Biochemist: The target is an XRE family transcriptional regulator from Chromobacterium: MKLNTMTAQERKALAEAAGTDHVYLYQCGAGLRKPSPDLCRRIVKADPRFLLSDLRPDIWDANTSVAVSSNDECMNSEVQS

The starting binder is an antibody Fv: VH: EVQLVESGGGLVQPGGSLRLSCAASGFTVDKYWIHWVRQAPGKGLEWVASIHPEEDITSYADSVKGRFTISADTSKNTAYLQMNSLRAEDTAVYYCARGLGEDVPVPFAKFYMAYWGQGTLVTVSS VL: DIQMTQSPSSLSASVGDRVTITCRASQSIDDNLAWYQQKPGKAPKLLIYSASNLQSGVPSRFSGSRSGTDFTLTISSLQPEDFATYYCQQLDGHFIYTFGQGTKVEIK

Backbone model:
């Protein structure tokens, strides 16, 4: 799913739902701006047809990302010397 | 055939107002970026304002912010530039322009000013 | 805002000469640059878009290129009808457009 394939009305509705500005989403879809990681997460929450990798393929892999949560599980481990 | 025709230029005193029109044919104004660009006598080109009517986006040069308003009337297929609080430095030929179409496969195609009107002269003089 | 520095401000050349005009952006603008030609009393005409793409109907003697923030318009063999002023123009991501100061090309 891509921002530049949406109609102007669809993009305005997404902007409202994601808590952003429709001009900013137009800029992102046109390639003029890159959405922040936080905005990308809000977009996916507002419209589940989007993947994070659709919005920022330079940040997220379509298949998976190496999650910080695996490091968090390691950080729950005991102190060692 | 894409055509743009400006009108509404003339002589006005400082502090006065004018409204310029850009009548379009061969395309619908609401689907495109429409730009106003001005050129003072003997000087270079200066971008003034742009609008995408369907997207409800406007942009202005710092030199005109708060004084000029760009708008469009899709029922008349016409864009407008309302110019208030005019100054001598606003004296120029004012052009309207339209970007390239969606069939051009480059980023920002719609922003490259491929179609221009003939211009209309605005003279601000006491 | 991004500043565009265009050089030279004017030049004189003979028919058949290779002519080169340069614009420098004050910061990176990728390929987001156009070149326009303007003859006296006429509206500008788009020559080159996206740094190097030739607009429909423009003769192949015109070309554009980029090296970093330096953009070049080249006329490979100047013709009498190429008497004009040439402007570069950038687009940035905030819908701000900046023209260079212009280069007037005169035939000797």
């Amino acid at each position: 799913m891509k921002l530049n394939t949406m109609t102007a009305q669809e993009r305005k509705a997404l902007a409202e739902a994601a808590g952003t500005d429709h001009v900013y989403l137009y800029q992102c879809g046109a390639g003029l701006r890159k959405p922040s990681p936080d905005l990308c997460r809000r977009i996916v929450k507002a419209d589940p047809r989007f993947l994070l990798s659709d919005l920022r393929p330079d940040i997220w892999d379509a298949n998976t990302s190496v999650a910080v949560s695996s490091n968090d599980e390691c950080m729950n481990s005991e102190v060692q010397s | 055939e894409v055509q743009l025709v400006e009108s509404g230029g003339g002589l006005v005193q400082p502090g006065g107002s004018l409204r310029l029109s850009c009548a379009a044919s061969g395309f619908t104004v609401d689907k495109y970026w429409i730009h106003w660009v001005r050129q003072a006598p003997g000087k270079g080109l200066e971008w003034v304002a742009s609008i995408h009517p369907e997207e409800d986006i406007t942009s202005y040069a710092d030199s005109v912010k708060g004084r000029f308003t760009i708008s469009a009337d899709t029922s008349k297929n016409t864009a407008y530039l309302q110019m208030n609080s005019l100054r001598a430095e606003d004296t120029a030929v004012y052009y309207c322009a339209r970007g390239l179409g969606e069939d051009v496969p480059v980023p920002f195609a719609k922003f490259y000013m491929a179609y221009w009107g003939q211009g209309t002269l605005v003279t601000v003089s006491s | 805002d991004i500043q565009m520095t265009q050089s030279p401000s004017s030049l004189s050349a003979s028919v058949g000469d290779r002519v080169t005009i340069t614009c420098r952006a004050s910061q990176s603008i990728d390929d987001n640059l156009a070149w326009y030609q303007q003859k006296p009393g006429k509206a500008p005409k788009l020559l080159i878009y996206s740094a190097s793409n030739l607009q429909s109907g423009v003769p192949s003697r015109f070309s554009g290129s980029r090296s970093g923030t330096d953009f070049t318009l080249t006329i490979s063999s100047l013709q009498p009808e190429d008497f004009a002023t040439y402007y570069c123009q950038q687009l940035d991501g905030h819908f701000i457009y900046t023209f260079g100061q212009g280069t007037k090309v005169e035939i000797k």

How does it sit?

Structural biologist: Every structure and binding effect here is a computed guess, presumably reasonable but unmeasured. HC and LC mark the binder's heavy and light chains, each numbered sequentially; residues without a prefix are the target's.

Helical Y26 is surrounded by HC W33, HC E55, HC I57, HC F111 and LC F95. Loop residue L32 meets hydrophobic side chains from CDR-H3 and CDR-L3, while HC E55 forms a salt bridge with R11.

Biochemist: Is I to S at HC position 57 an upgrade?

Structural biologist: No, a predicted downgrade. This CDR-H2 isoleucine rests against V23 and Y26, and the variant has no reliable pose. Serine is probably too small and polar to cover that patch.

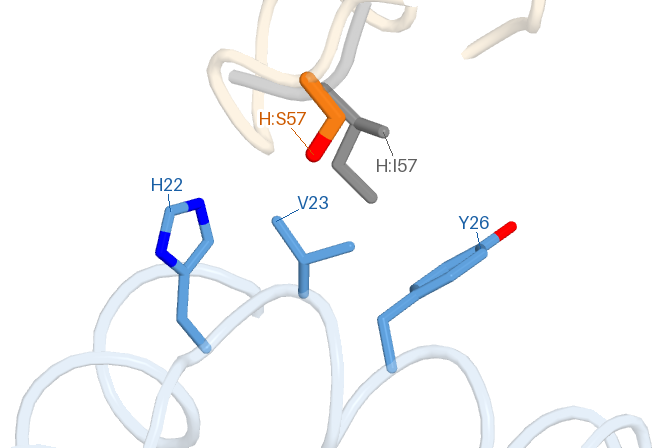
I to S at HC position 57, overlaid on the parent pose, with the old side chain gray, the new orange, and target H22, V23 and Y26 blue. Each close-up shows one of several predicted models, with close polar atoms joined by dashes; the text counts only contacts that most of the models share.

Biochemist: Does the Fv bind better with E to D at HC position 54 and P to T at HC position 107?

Structural biologist: Yes, better, as modelled. In CDR-H2, HC E54 only grazes A8 and K12, whereas HC D54 hydrogen-bonds to K12 through its backbone, and HC D56 gains a salt bridge to that lysine. In CDR-H3, threonine brushes N4, A30 and G31, where proline has no lasting contact. Either swap could be responsible, and both enter the parent sequence, the best design so far.

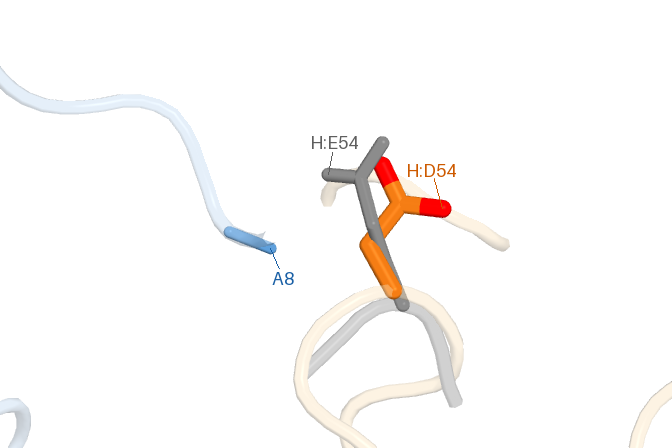
E to D at HC position 54, with target A8.

Biochemist: Is D to Y at HC position 54 an upgrade or a downgrade?

Structural biologist: A large predicted downgrade. The parent's pose, with its bond to K12, gives way to an uncertain placement. A bulky ring may not fit beside this helix.

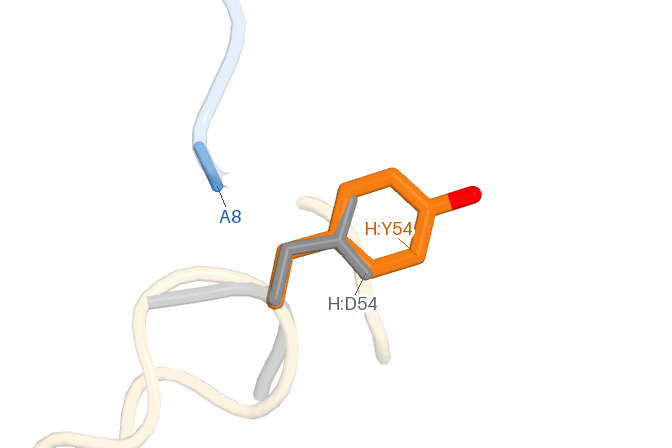
D to Y at HC position 54, with target A8.

Biochemist: What do F to V at HC position 111 and F to Y at LC position 95 do to the interaction?

Structural biologist: They are predicted to loosen it greatly, leaving no dependable pose. Both phenylalanines contact Y26 and L32; HC F111 also reaches A30, and LC F95 reaches V23 and Q27. Valine may leave a cavity, or tyrosine may bury an unpaired hydroxyl.

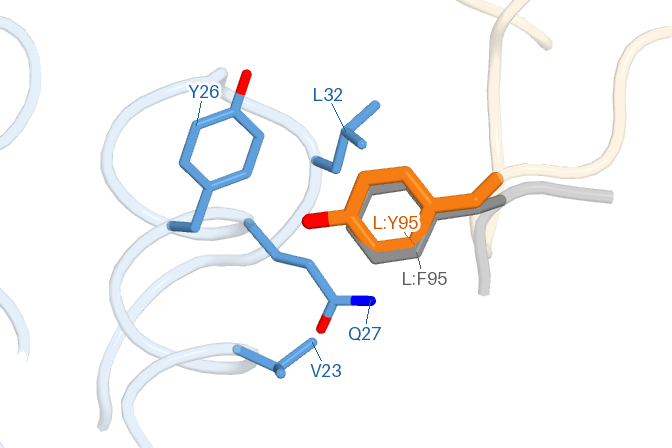
F to Y at LC position 95, with target V23, Y26, Q27 and L32.

Biochemist: Is F to R at HC position 108 with F to T at HC position 111 an upgrade?

Structural biologist: No, a computed downgrade. HC position 108 trades G31 for A30. Threonine merely skims Y26, where HC F111 covers Y26, A30 and L32, and LC F95 loses L32 too. The hydrophobic cluster seems to weaken.

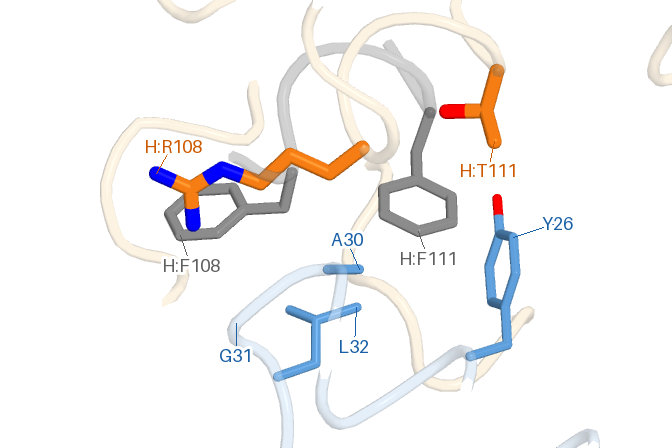
F to R at HC position 108 and F to T at HC position 111, with target Y26, A30, G31 and L32.

Biochemist: Is binding better with W to N at HC position 33?

Structural biologist: No, far worse in the prediction, and the variant cannot be placed reliably. This CDR-H1 tryptophan both lies against Y26 and hydrogen-bonds to it. Asparagine can form hydrogen bonds but presumably cannot replace that broad ring.

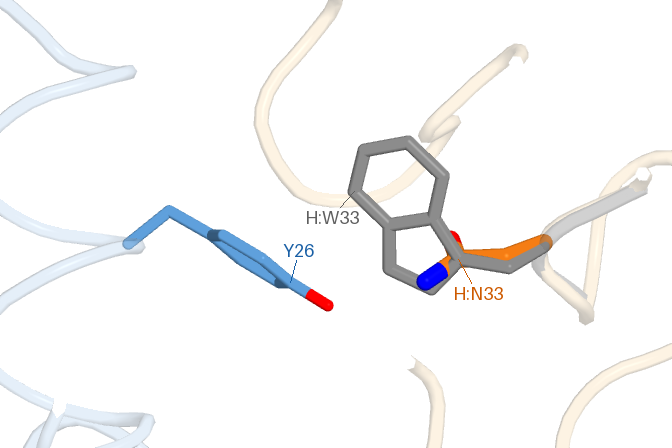
W to N at HC position 33, overlaid on the parent pose, with target Y26.

Biochemist: Upgrade or downgrade: T to L at HC position 107 with F to Y at HC position 111?

Structural biologist: A modelled downgrade. Leucine turns threonine's light touch into packing against N4, Y26, G29 and A30, but tyrosine keeps only L32, giving up Y26 and A30. Its hydroxyl may suit the site poorly, or leucine may crowd it.

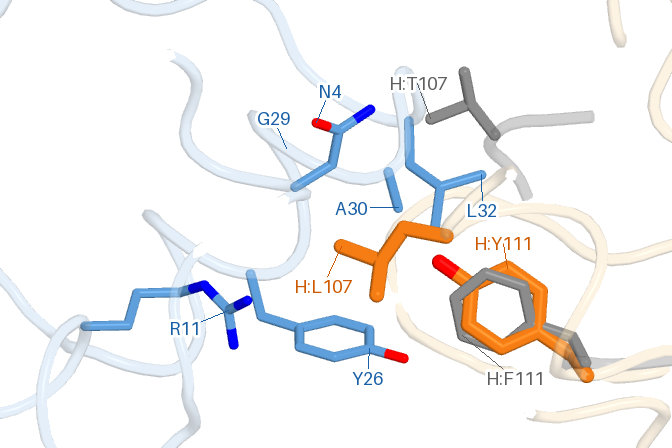
T to L at HC position 107 and F to Y at HC position 111, parent overlaid on the new pose, with target N4, Y26, A30 and L32.

Biochemist: Say what Y to F at HC position 112 does to the interaction.

Structural biologist: It is predicted to tighten it greatly, and this variant becomes the parent sequence. Neither ring at this CDR-H3 position touches the target consistently, so contacts don't explain why removing the hydroxyl helps.

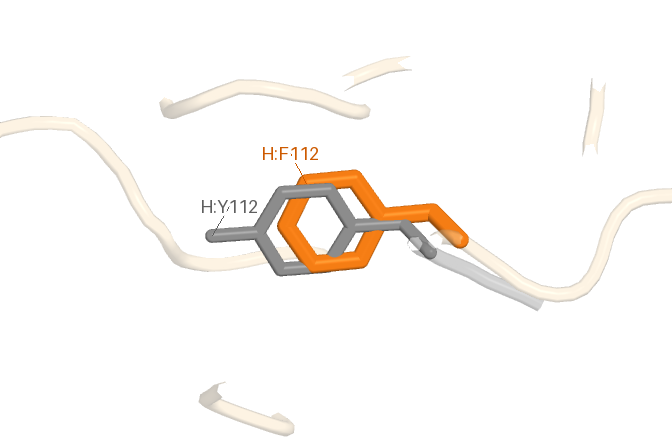
Y to F at HC position 112, with no target residue near enough to draw.

Biochemist: Is E to R at HC position 102 with F to W at HC position 108 an upgrade?

Structural biologist: No, a steep predicted downgrade. Arginine loses glutamate's faint contact with N4 and Y26, and tryptophan keeps G31 but drops L32. Reversed charge or added bulk could disturb CDR-H3.

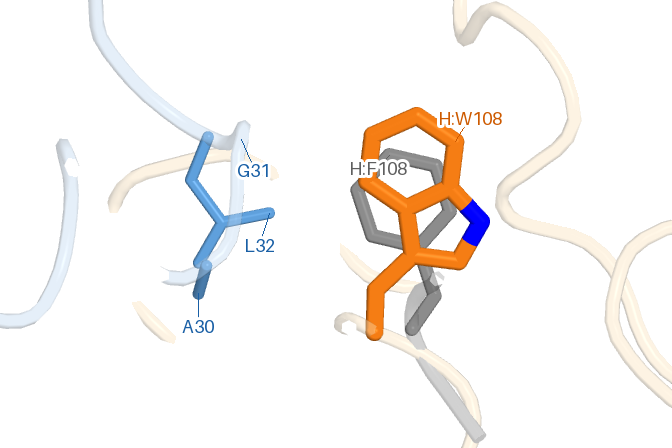
F to W at HC position 108, with target A30, G31 and L32.

Biochemist: Does it bind better with F to I at HC position 108 and D to H at LC position 92?

Structural biologist: No, much worse, as computed. Isoleucine holds L32 but loses G31, perhaps for want of a flat face to lay on glycine. Histidine loses aspartate's glancing contact with L32. A new hydrogen bond from LC H94 to R33 apparently cannot compensate.

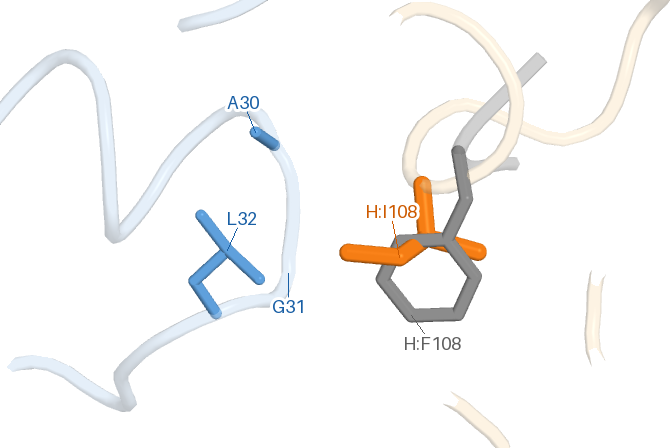
F to I at HC position 108, with target A30, G31 and L32.

Biochemist: Is W to F at HC position 33 with F to N at HC position 108 an upgrade or a downgrade?

Structural biologist: A large modelled downgrade. Phenylalanine still meets Y26 but lacks tryptophan's hydrogen bond, while asparagine leaves G31 and L32 and only brushes A30. Either loss could matter, even though HC K110 now leans on Y26.

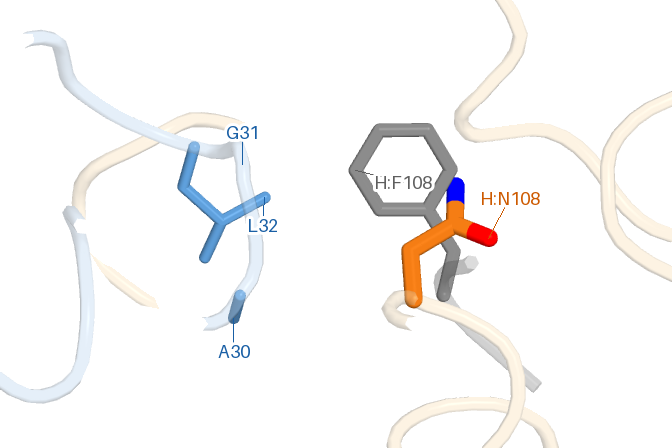
F to N at HC position 108, with target A30, G31 and L32.

Biochemist: What do N to R at LC position 32 and H to Y at LC position 94 do to the interaction?

Structural biologist: They tighten it in the prediction, and both join the parent sequence. In CDR-L1, either residue just grazes L32. In CDR-L3, histidine skims Q27 and R33, whereas tyrosine settles against R33. An aromatic face suits arginine's flat, charged group, a plausible reason, though neither swap is tested alone.

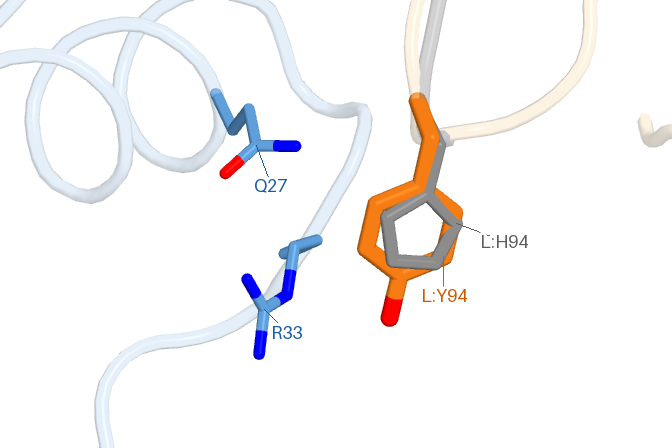
H to Y at LC position 94, with target Q27 and R33.

Biochemist: Is D to E at HC position 54 an upgrade?

Structural biologist: No, more of a predicted sidegrade, so aspartate stays. Glutamate exchanges the backbone bond to K12 for packing against A8. Either acid appears acceptable.

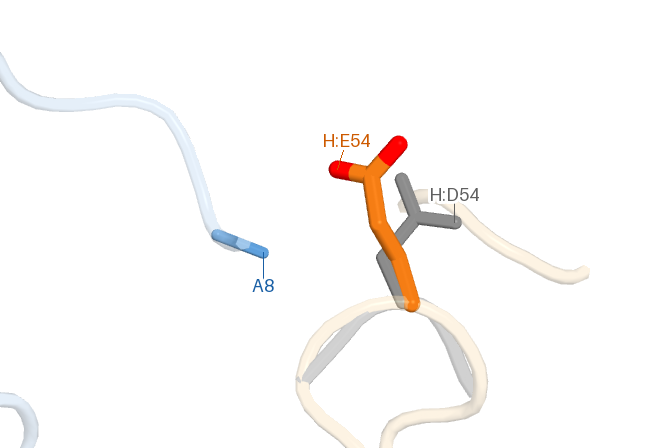
D to E at HC position 54, parent overlaid on the new pose, with target A8.

Biochemist: Is binding better with K to R at HC position 110 and D to G at LC position 30?

Structural biologist: No, it is expected to be worse. Lysine lightly touches Y26 and A30, while arginine presses on A30. HC F108 gains a backbone-to-backbone hydrogen bond with A30 but leaves G31 and L32, probably a poor trade. Neither residue at LC position 30 has a stable target contact.

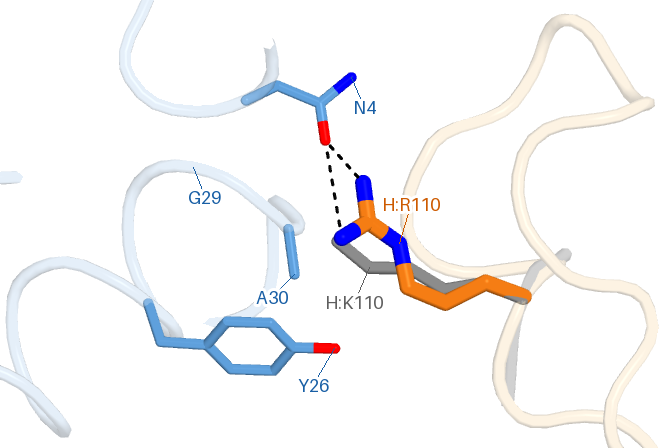
K to R at HC position 110, parent overlaid on the new pose, with target N4, Y26, G29 and A30.

Biochemist: Upgrade or downgrade: D to E at HC position 54 with D to G at LC position 30?

Structural biologist: Neither; a computed sideways move, and the parent sequence stands. Glutamate keeps the backbone bond to K12 and adds A8, while HC D56 loses its salt bridge. Glycine, still without lasting contact, seems tolerated, which points to HC R110 as the previous variant's problem.

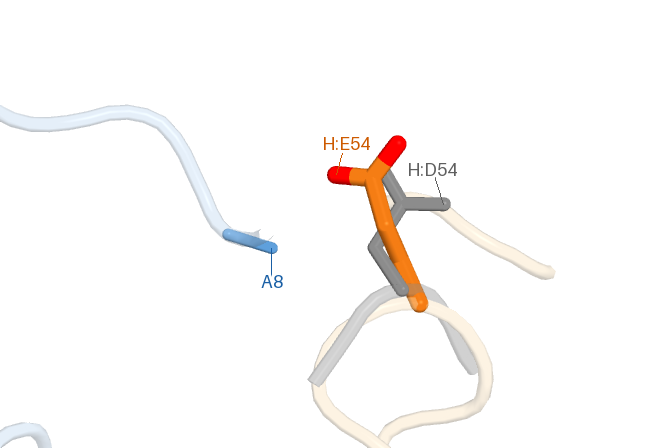
D to E at HC position 54, with target A8.

Biochemist: Say what F to W at HC position 108 does by itself.

Structural biologist: Nothing notable; the predicted interaction holds, and phenylalanine stays. Tryptophan preserves the packing against G31 and L32 and adds hydrogen bonds to the backbone of A30 and G31. That implicates HC R102 in the earlier pairing, although the parent sequence now differs.

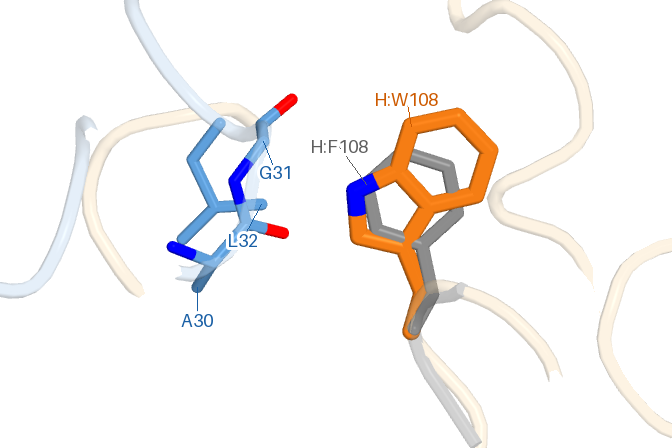
F to W at HC position 108, with target A30, G31 and L32.

Biochemist: Which design is best overall?

Structural biologist: The one carrying HC D54, HC T107, HC F112, LC R32 and LC Y94. It is predicted to be far better than the start, with a confidently modelled interface: VH: EVQLVESGGGLVQPGGSLRLSCAASGFTVDKYWIHWVRQAPGKGLEWVASIHPDEDITSYADSVKGRFTISADTSKNTAYLQMNSLRAEDTAVYYCARGLGEDVPVTFAKFFMAYWGQGTLVTVSS VL: DIQMTQSPSSLSASVGDRVTITCRASQSIDDRLAWYQQKPGKAPKLLIYSASNLQSGVPSRFSGSRSGTDFTLTISSLQPEDFATYYCQQLDGYFIYTFGQGTKVEIK

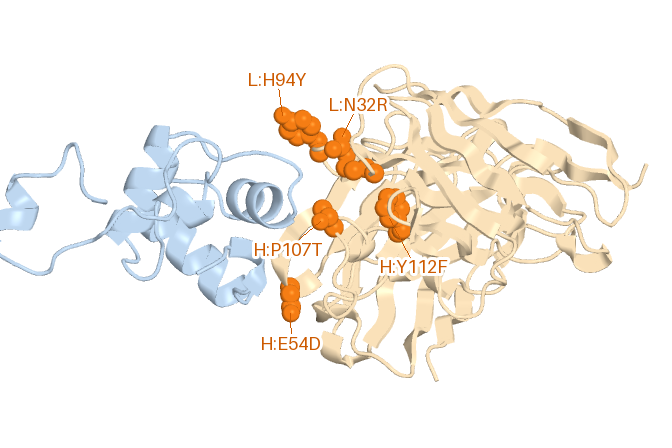
The final complex, target pale blue and binder pale orange, with side chains that differ from the start as orange spheres.

Biochemist: What does this target want from a binder?

Structural biologist: The predictions favor a largely aromatic surface over V23, Y26 and L32, built from HC W33, hydrophobic HC I57, HC F111 and LC F95, with phenylalanine or tryptophan at HC position 108 covering G31. Around it, they favor acidic HC E55 and HC D56 facing R11 and K12, either acid at HC position 54, and LC Y94 against R33, accompanied by LC R32. They also strongly prefer phenylalanine to tyrosine at HC position 112, despite its lack of steady contact.

They disfavor small polar residues at HC positions 33 and 57 and tyrosine at HC position 54. Less certainly, since the evidence comes from paired swaps, they argue against replacing HC F111 or LC F95, removing the ring at HC position 108, or putting arginine at HC position 102 or 110.